# Mutating a minibinder against the methyltransferase RsmD

The target was 16S rRNA (guanine(966)-N(2))-methyltransferase RsmD from a Chloroflexota bacterium.

Target sequence: MLLIVTGGIAKGTKLKLPNEKITRPTSQKMRESLFSIIENFKIDYKVVFDMYAGSGMLGIEALSRGAESCVFVESNKRICSVIRSNLISTDLIGKSEIVHASIGRWKASINHDPTLILVDPPFNDEQKWIKIEKSLGDLTSYKDLILVIEHFHKDIAPEFICGINKFRTRRHGDSIISFYKI

Starting binder sequence: GMSKEALKEFDKLYKKLDKLAKKGKKDPDDKKVNKKMKKLLKKMMKFEKDNGYNIFYQSAKSVIASYGDPKDFVENVEFLASEIKAYLERNS

All structures and effects on binding described here were inferred by computation, not observed in experiments.

## Helices 3 and 4 and the loop before them

The first candidate combined Ser62Tyr and Glu83Arg. In binder helix 3, Ser62 had hydrogen-bonded to the backbone of target Glu126, Gln127 and Ile130, while Glu83 in helix 4 sat near the like-charged target Glu133. The pair was expected to hurt binding badly, and no reliable complex emerged. A tyrosine ring probably could not fit where serine nestled against the backbone, although neither mutation was tested alone.

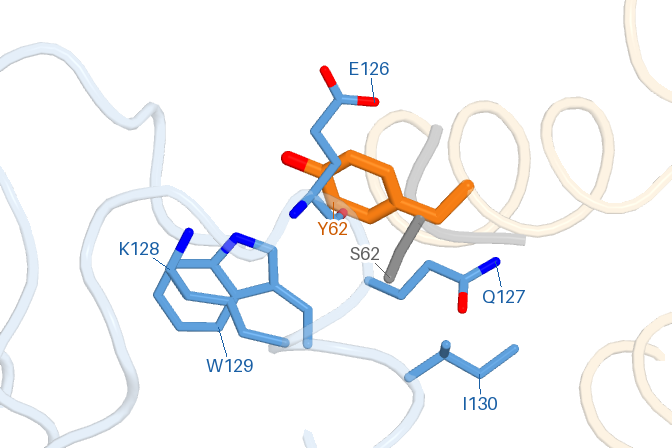
Ser62Tyr, with the old side chain in gray, the new one in orange, and target Glu126 through Ile130 in blue. Only one of the repeated predictions is pictured each time, with dashes for its possible hydrogen bonds; the text follows the consensus of the predictions, so the two can differ.

Arg90Glu reversed the charge of a helix 4 residue that had formed a salt bridge with target Asp138. It was expected to hurt severely, so the starting design remained the template. The binder could not be placed with confidence, plausibly because attraction to Asp138 had become repulsion.

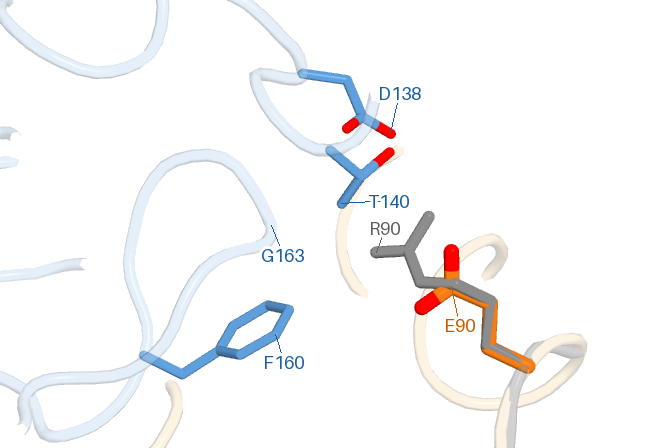
Arg90Glu, overlaid on the template's pose near target Asp138, Thr140, Phe160 and Gly163.

Next came Asn54Asp with Phe79His. Asn54, in the binder's loop, had hydrogen-bonded to the backbone of target Ala157 and Glu159, and Phe79 in helix 4 had rested on target Glu133 and Lys134. Together they were expected to help, and both entered the template. Asp54 kept the backbone bond to Glu159 but lost the bond to Ala157 and brought two negative charges close. His79 kept the old ring's partners, reached target Ile130 and hydrogen-bonded to the Glu133 backbone. A ring able to both pack and bond seemed the likelier source of the gain, but the effects were not separated.

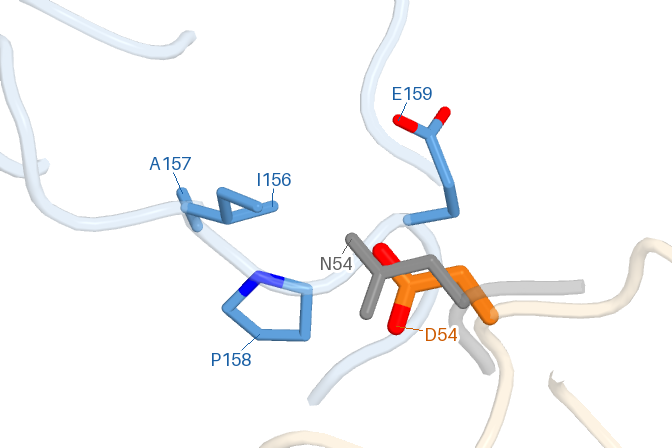
Asn54Asp beside target Ile156, Ala157, Pro158 and Glu159.

## Helix 3 and its neighbors

Ala65Leu enlarged a binder side chain that had leaned on target Glu126. The change was expected to hurt a great deal. Leucine added contact with target Gln127, but binder Ser62 lost its hydrogen bond to target Ile130, and binder Ile55 and Gln58 came away from target Phe160 and Pro158. The extra bulk may have shifted the whole binder, trading a local gain for losses elsewhere.

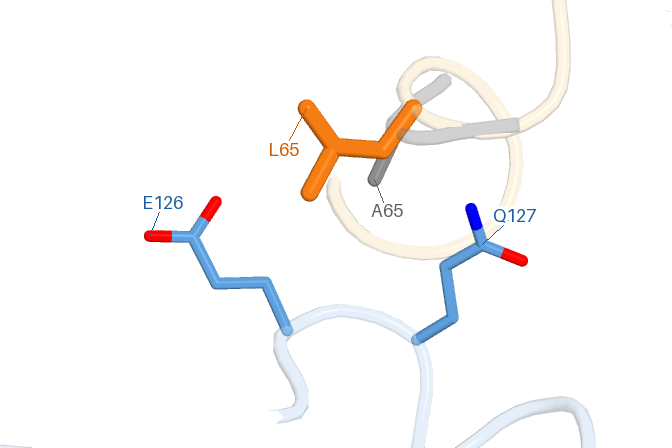
Ala65Leu next to target Glu126 and Gln127.

One position along, Ser66Arg replaced a serine that had touched target Gln127. This was expected to hurt heavily, and it left no dependable binding arrangement. A long, charged side chain may simply have lacked room there.

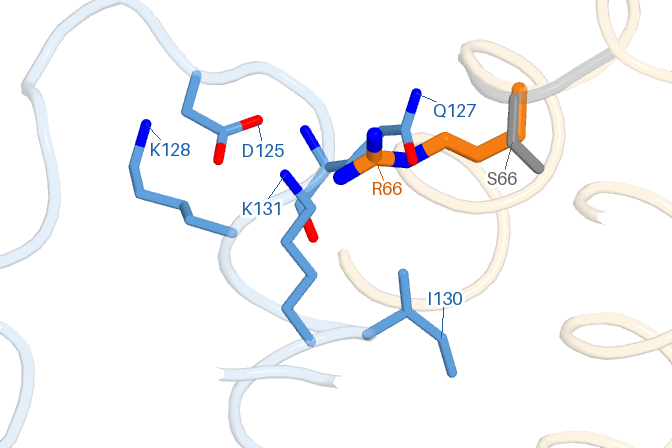
Ser66Arg, overlaid on the template's pose among target Asp125, Gln127, Lys128, Ile130 and Lys131.

Binder Ser59, which in the starting design had hydrogen-bonded to target Glu133, was the site of Ser59Met. It was expected to make little difference, and the template stayed as it was. Methionine lay against target Trp129, Ile130, Glu133 and Ile161, while binder His79 lost its contact with Ile130 and its bond to the Glu133 backbone. The site appeared to accept a hydrophobic side chain, with gains and losses roughly canceling.

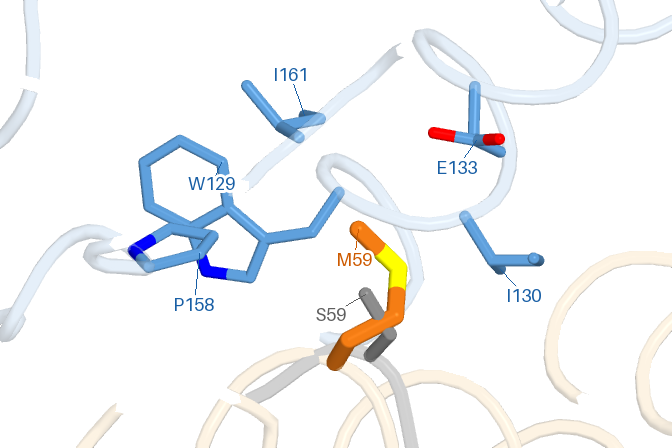
Ser59Met with target Trp129, Ile130, Glu133, Pro158 and Ile161.

Asp54Ser was then paired with Asn76Leu. Binder Asp54 had shared a backbone hydrogen bond with target Glu159, and Asn76 in helix 4 had touched target Ile130 and hydrogen-bonded to target Lys134. The combination was expected to hurt greatly, with no trustworthy complex to inspect. Leucine's side chain could not have supplied the bond to Lys134, which offered one explanation, though the loop mutation may also have mattered.

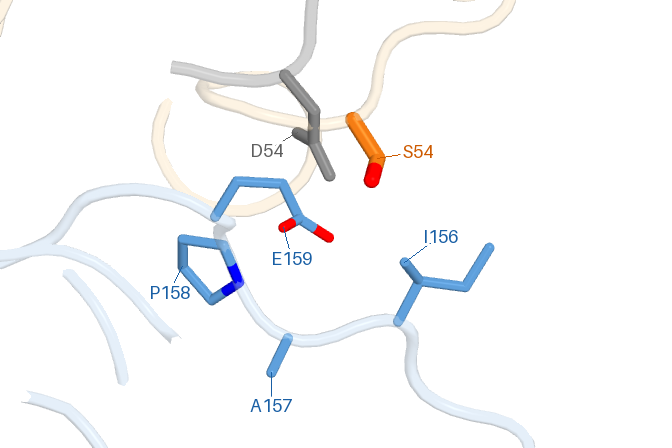
Asp54Ser alongside target Ile156 through Glu159.

## The loop and the small side chains of helix 3

Ile55Asp put an acid where the binder's loop had packed against target Phe160. By prediction, it hurt binding sharply. Aspartate only grazed target Pro158, Glu159 and Phe160. A short, charged group was probably a poor cover for an aromatic ring, especially next to a glutamate.

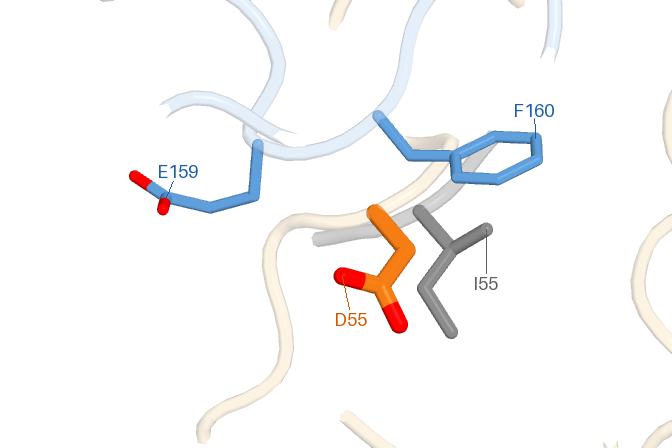
Ile55Asp near target Glu159 and Phe160.

Ser66Leu placed a hydrophobic residue at the binder serine beside target Gln127. It was expected to hurt badly, and the binder's position became uncertain. Since leucine and arginine fared alike, size looked a better explanation than charge.

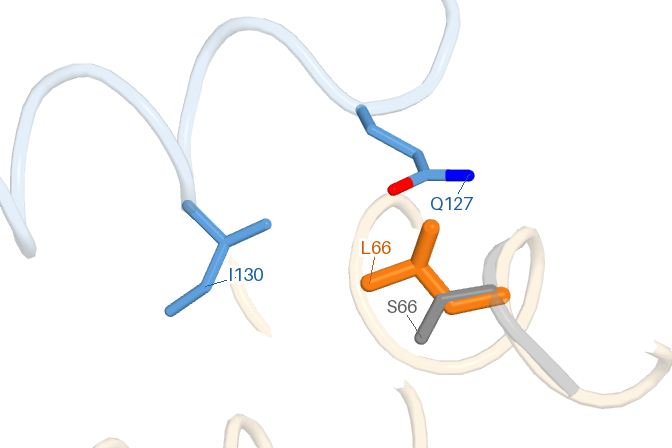
Ser66Leu, overlaid on the template's pose by target Gln127 and Ile130.

Another candidate joined Asp54Ser, at the loop's contact with target Glu159, to Val63Phe, where valine had rested on target Ile130. These mutations were expected to hurt substantially and yielded no convincing complex. Phenylalanine may have crowded the helix against Ile130. However, both candidates carrying Ser54 had fared this way, so the serine could not be cleared.

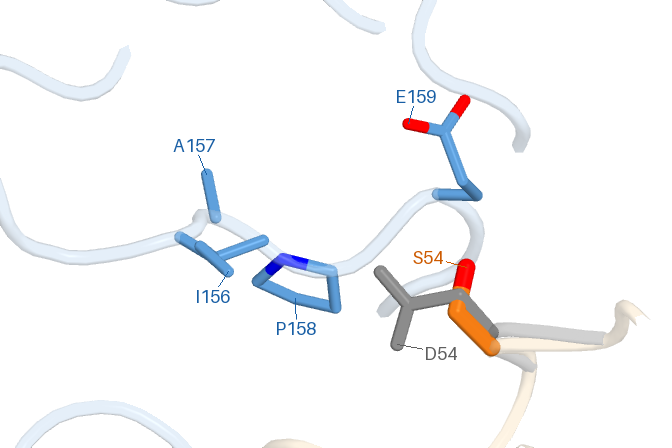
Asp54Ser, overlaid on the template's pose along target Ile156 through Glu159.

Ile55Tyr exchanged the binder's isoleucine on target Phe160 for an aromatic residue. This mutation was expected to help, and it was carried into the template. Tyrosine lay against target Glu159 instead of Phe160. Elsewhere, binder Asp54 gained contact with target Ile156, binder Gln58 traded packing on Ile156 for target Trp129, and binder Glu83 bonded to the backbone of target Cys162. The benefit may have come from a broad, uncharged ring together with this resettling of the interface.

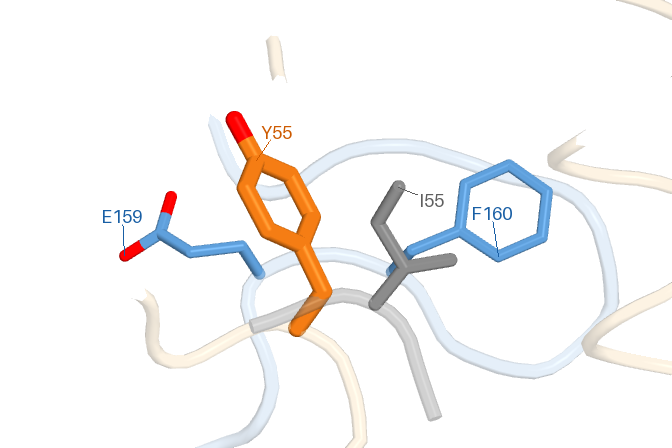
Ile55Tyr beside target Glu159 and Phe160.

Asp54Ile and Tyr55Ile changed adjacent loop residues. Asp54 had touched target Ile156 and bonded to the backbone of target Glu159, on which Tyr55 lay. The pair was expected to hurt severely. Ile54 preserved the backbone bond and Ile55 returned to target Phe160, but binder Ser62 and Glu83 lost hydrogen bonds to target Trp129 and Cys162, respectively. Giving up tyrosine probably explained part of the drop, while the share due to Ile54 remained unclear.

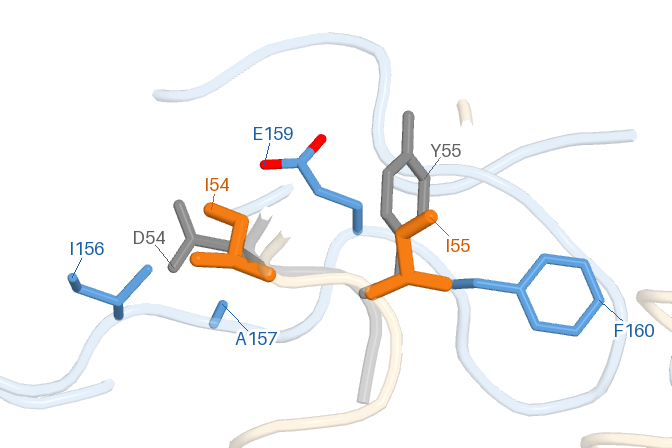
Asp54Ile and Tyr55Ile with target Ile156, Ala157, Glu159 and Phe160.

## The charges of helix 4, with the loop and helix 3

Asp54Lys came with Arg90Lys. Binder Asp54 had contacted target Ile156 and Glu159, while Arg90 had formed a salt bridge with target Asp138 and a hydrogen bond to the backbone of target Gly163. The candidate was expected to hurt binding. Lys54 retained the loop contacts, but Lys90 made neither of arginine's interactions and only brushed the target. This suggested that positive charge alone was insufficient at position 90, where arginine's reach and branched head could engage several partners, though Lys54 may have contributed.

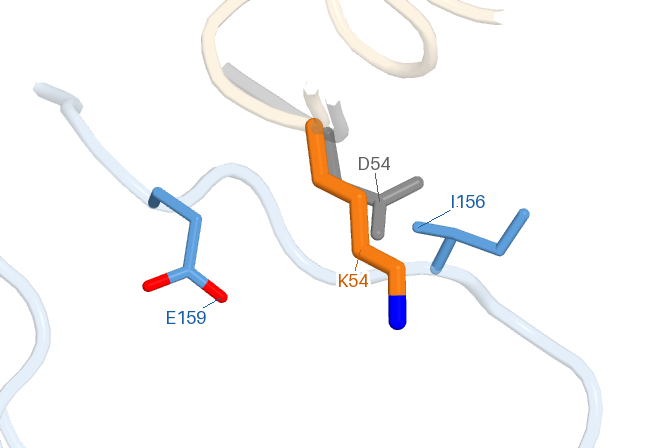
Asp54Lys near target Ile156 and Glu159.

Tyr55Ile and Glu83Arg were tried together. Binder Tyr55 had rested on target Glu159, and Glu83 had sat against target Glu133 while bonding to the backbone of target Cys162 and Gly163. On balance, they were expected to hurt. Ile55 went back to target Phe160, and Arg83 exchanged the backbone bonds for a salt bridge with target Asp138. That bridge apparently did not make up for losing both those bonds and the tyrosine.

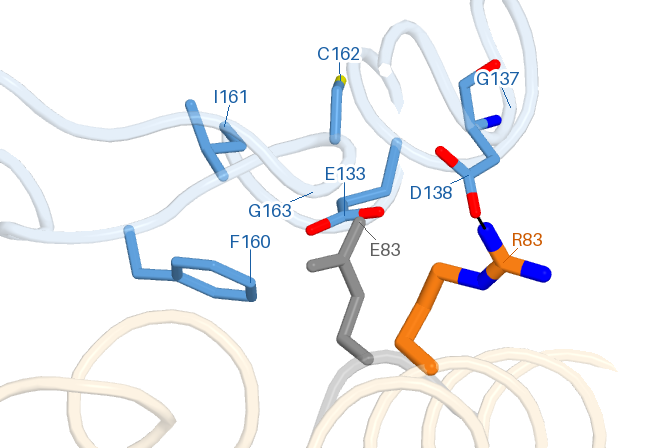
Glu83Arg among target Glu133, Asp138, Cys162 and Gly163.

In helix 3, Ala65Gly and Ser66Phe altered an alanine resting on target Glu126 and a serine that by then only skimmed target Gln127. The two were expected to hurt greatly, and no credible placement was found. The result fitted the earlier trouble with bulk at position 66, although glycine could also have loosened the helix and removed the Glu126 contact.

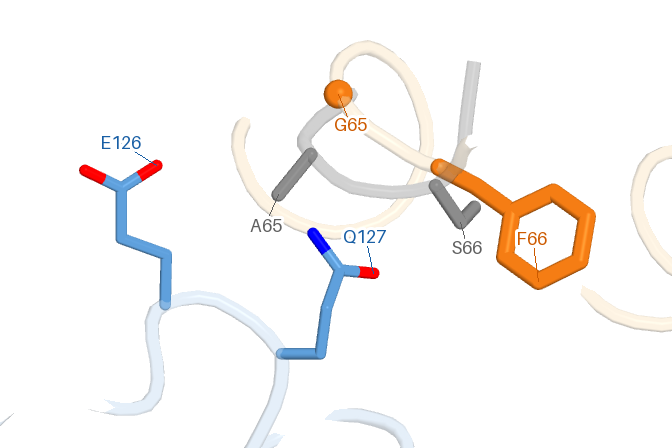
Ala65Gly and Ser66Phe next to target Glu126 and Gln127.

Asp54Glu accompanied Glu83Trp. Binder Asp54 had lain by target Ile156 and Glu159, and Glu83 by target Glu133, Cys162 and Gly163. This pairing was expected to hurt a great deal. Glu54 kept the loop contacts, and tryptophan spread onto target Gly137 and Asp138, but binder Arg90 lost its salt bridge to Asp138. The large ring likely displaced an interaction worth more than the added packing.

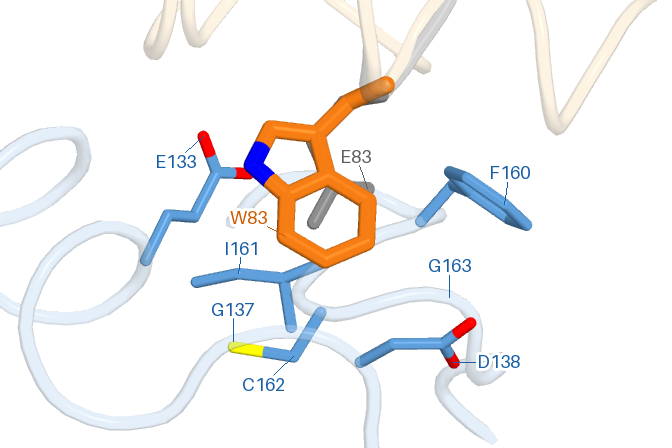
Glu83Trp with target Glu133, Gly137, Asp138, Cys162 and Gly163.

Ser59Leu was combined with Glu83Arg. Binder Ser59 had only faint contact with target Trp129 and Pro158, and Glu83 still faced the like charge of target Glu133. The mutations were expected to help, and both were kept. Leucine settled against target Trp129, Ile130 and Glu133, arginine formed salt bridges with target Glu133 and Asp138, and binder Tyr55 moved onto target Phe160. Filling a hydrophobic gap while turning repulsion into attraction plausibly explained the gain. Neither mutation earned sole credit, since Met59 had been neutral and Arg83 had appeared in two unfavorable pairs.

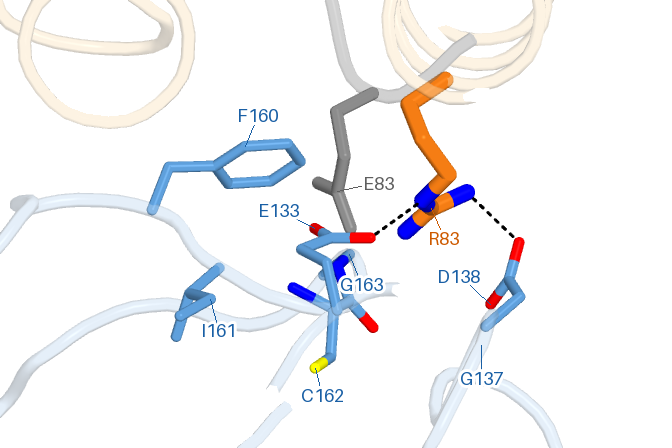
Glu83Arg beside target Glu133, Gly137, Asp138 and Phe160 through Gly163.

## The whole interface

That candidate was the best overall. It carried Asn54Asp, Ile55Tyr, Ser59Leu, Phe79His and Glu83Arg, had a confidently modelled interface, and was predicted to bind far better than the starting design.

Final binder sequence: GMSKEALKEFDKLYKKLDKLAKKGKKDPDDKKVNKKMKKLLKKMMKFEKDNGYDYFYQLAKSVIASYGDPKDFVENVEHLASRIKAYLERNS

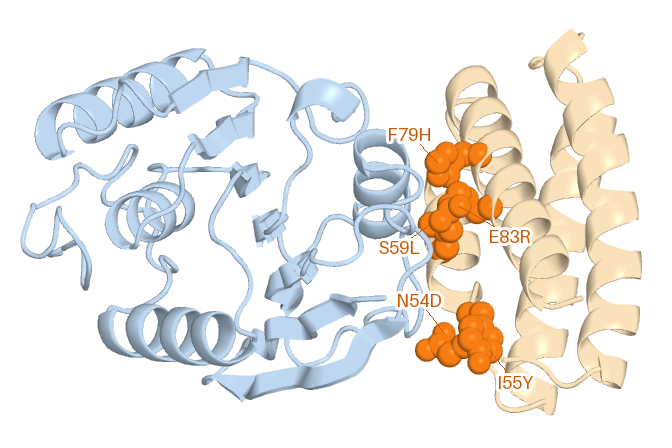
The final complex, with the target in pale blue, the binder in pale orange, and side chains that differ from the start as orange spheres.

Along helix 3, the predictions favored small side chains facing target Glu126 through Ile130. Binder Ser62 bonded to that backbone, with Val63, Ala65 and Ser66 fitting closely around it. Position 59 had room for more, and leucine there covered target Trp129 and Ile130. In the loop, tyrosine was preferred at position 55, where it joined binder Phe56 and Tyr87 around target Phe160. Aspartate was retained at position 54, but that position was never changed alone.

On helix 4, the favored design matched the target's charges. Binder Arg83 bridged target Glu133 and Asp138, Arg90 also held Asp138, and His79 both packed and hydrogen-bonded at Glu133. Binder Asn76 and the untested Asp72 and Glu75 engaged target Lys134.

The predictions argued most directly against bulk at binder positions 65 and 66 and against acids at 55 and 90. Paired mutations also cast doubt on large rings at 62, 63 and 83, serine at 54, leucine at 76 and lysine at 90.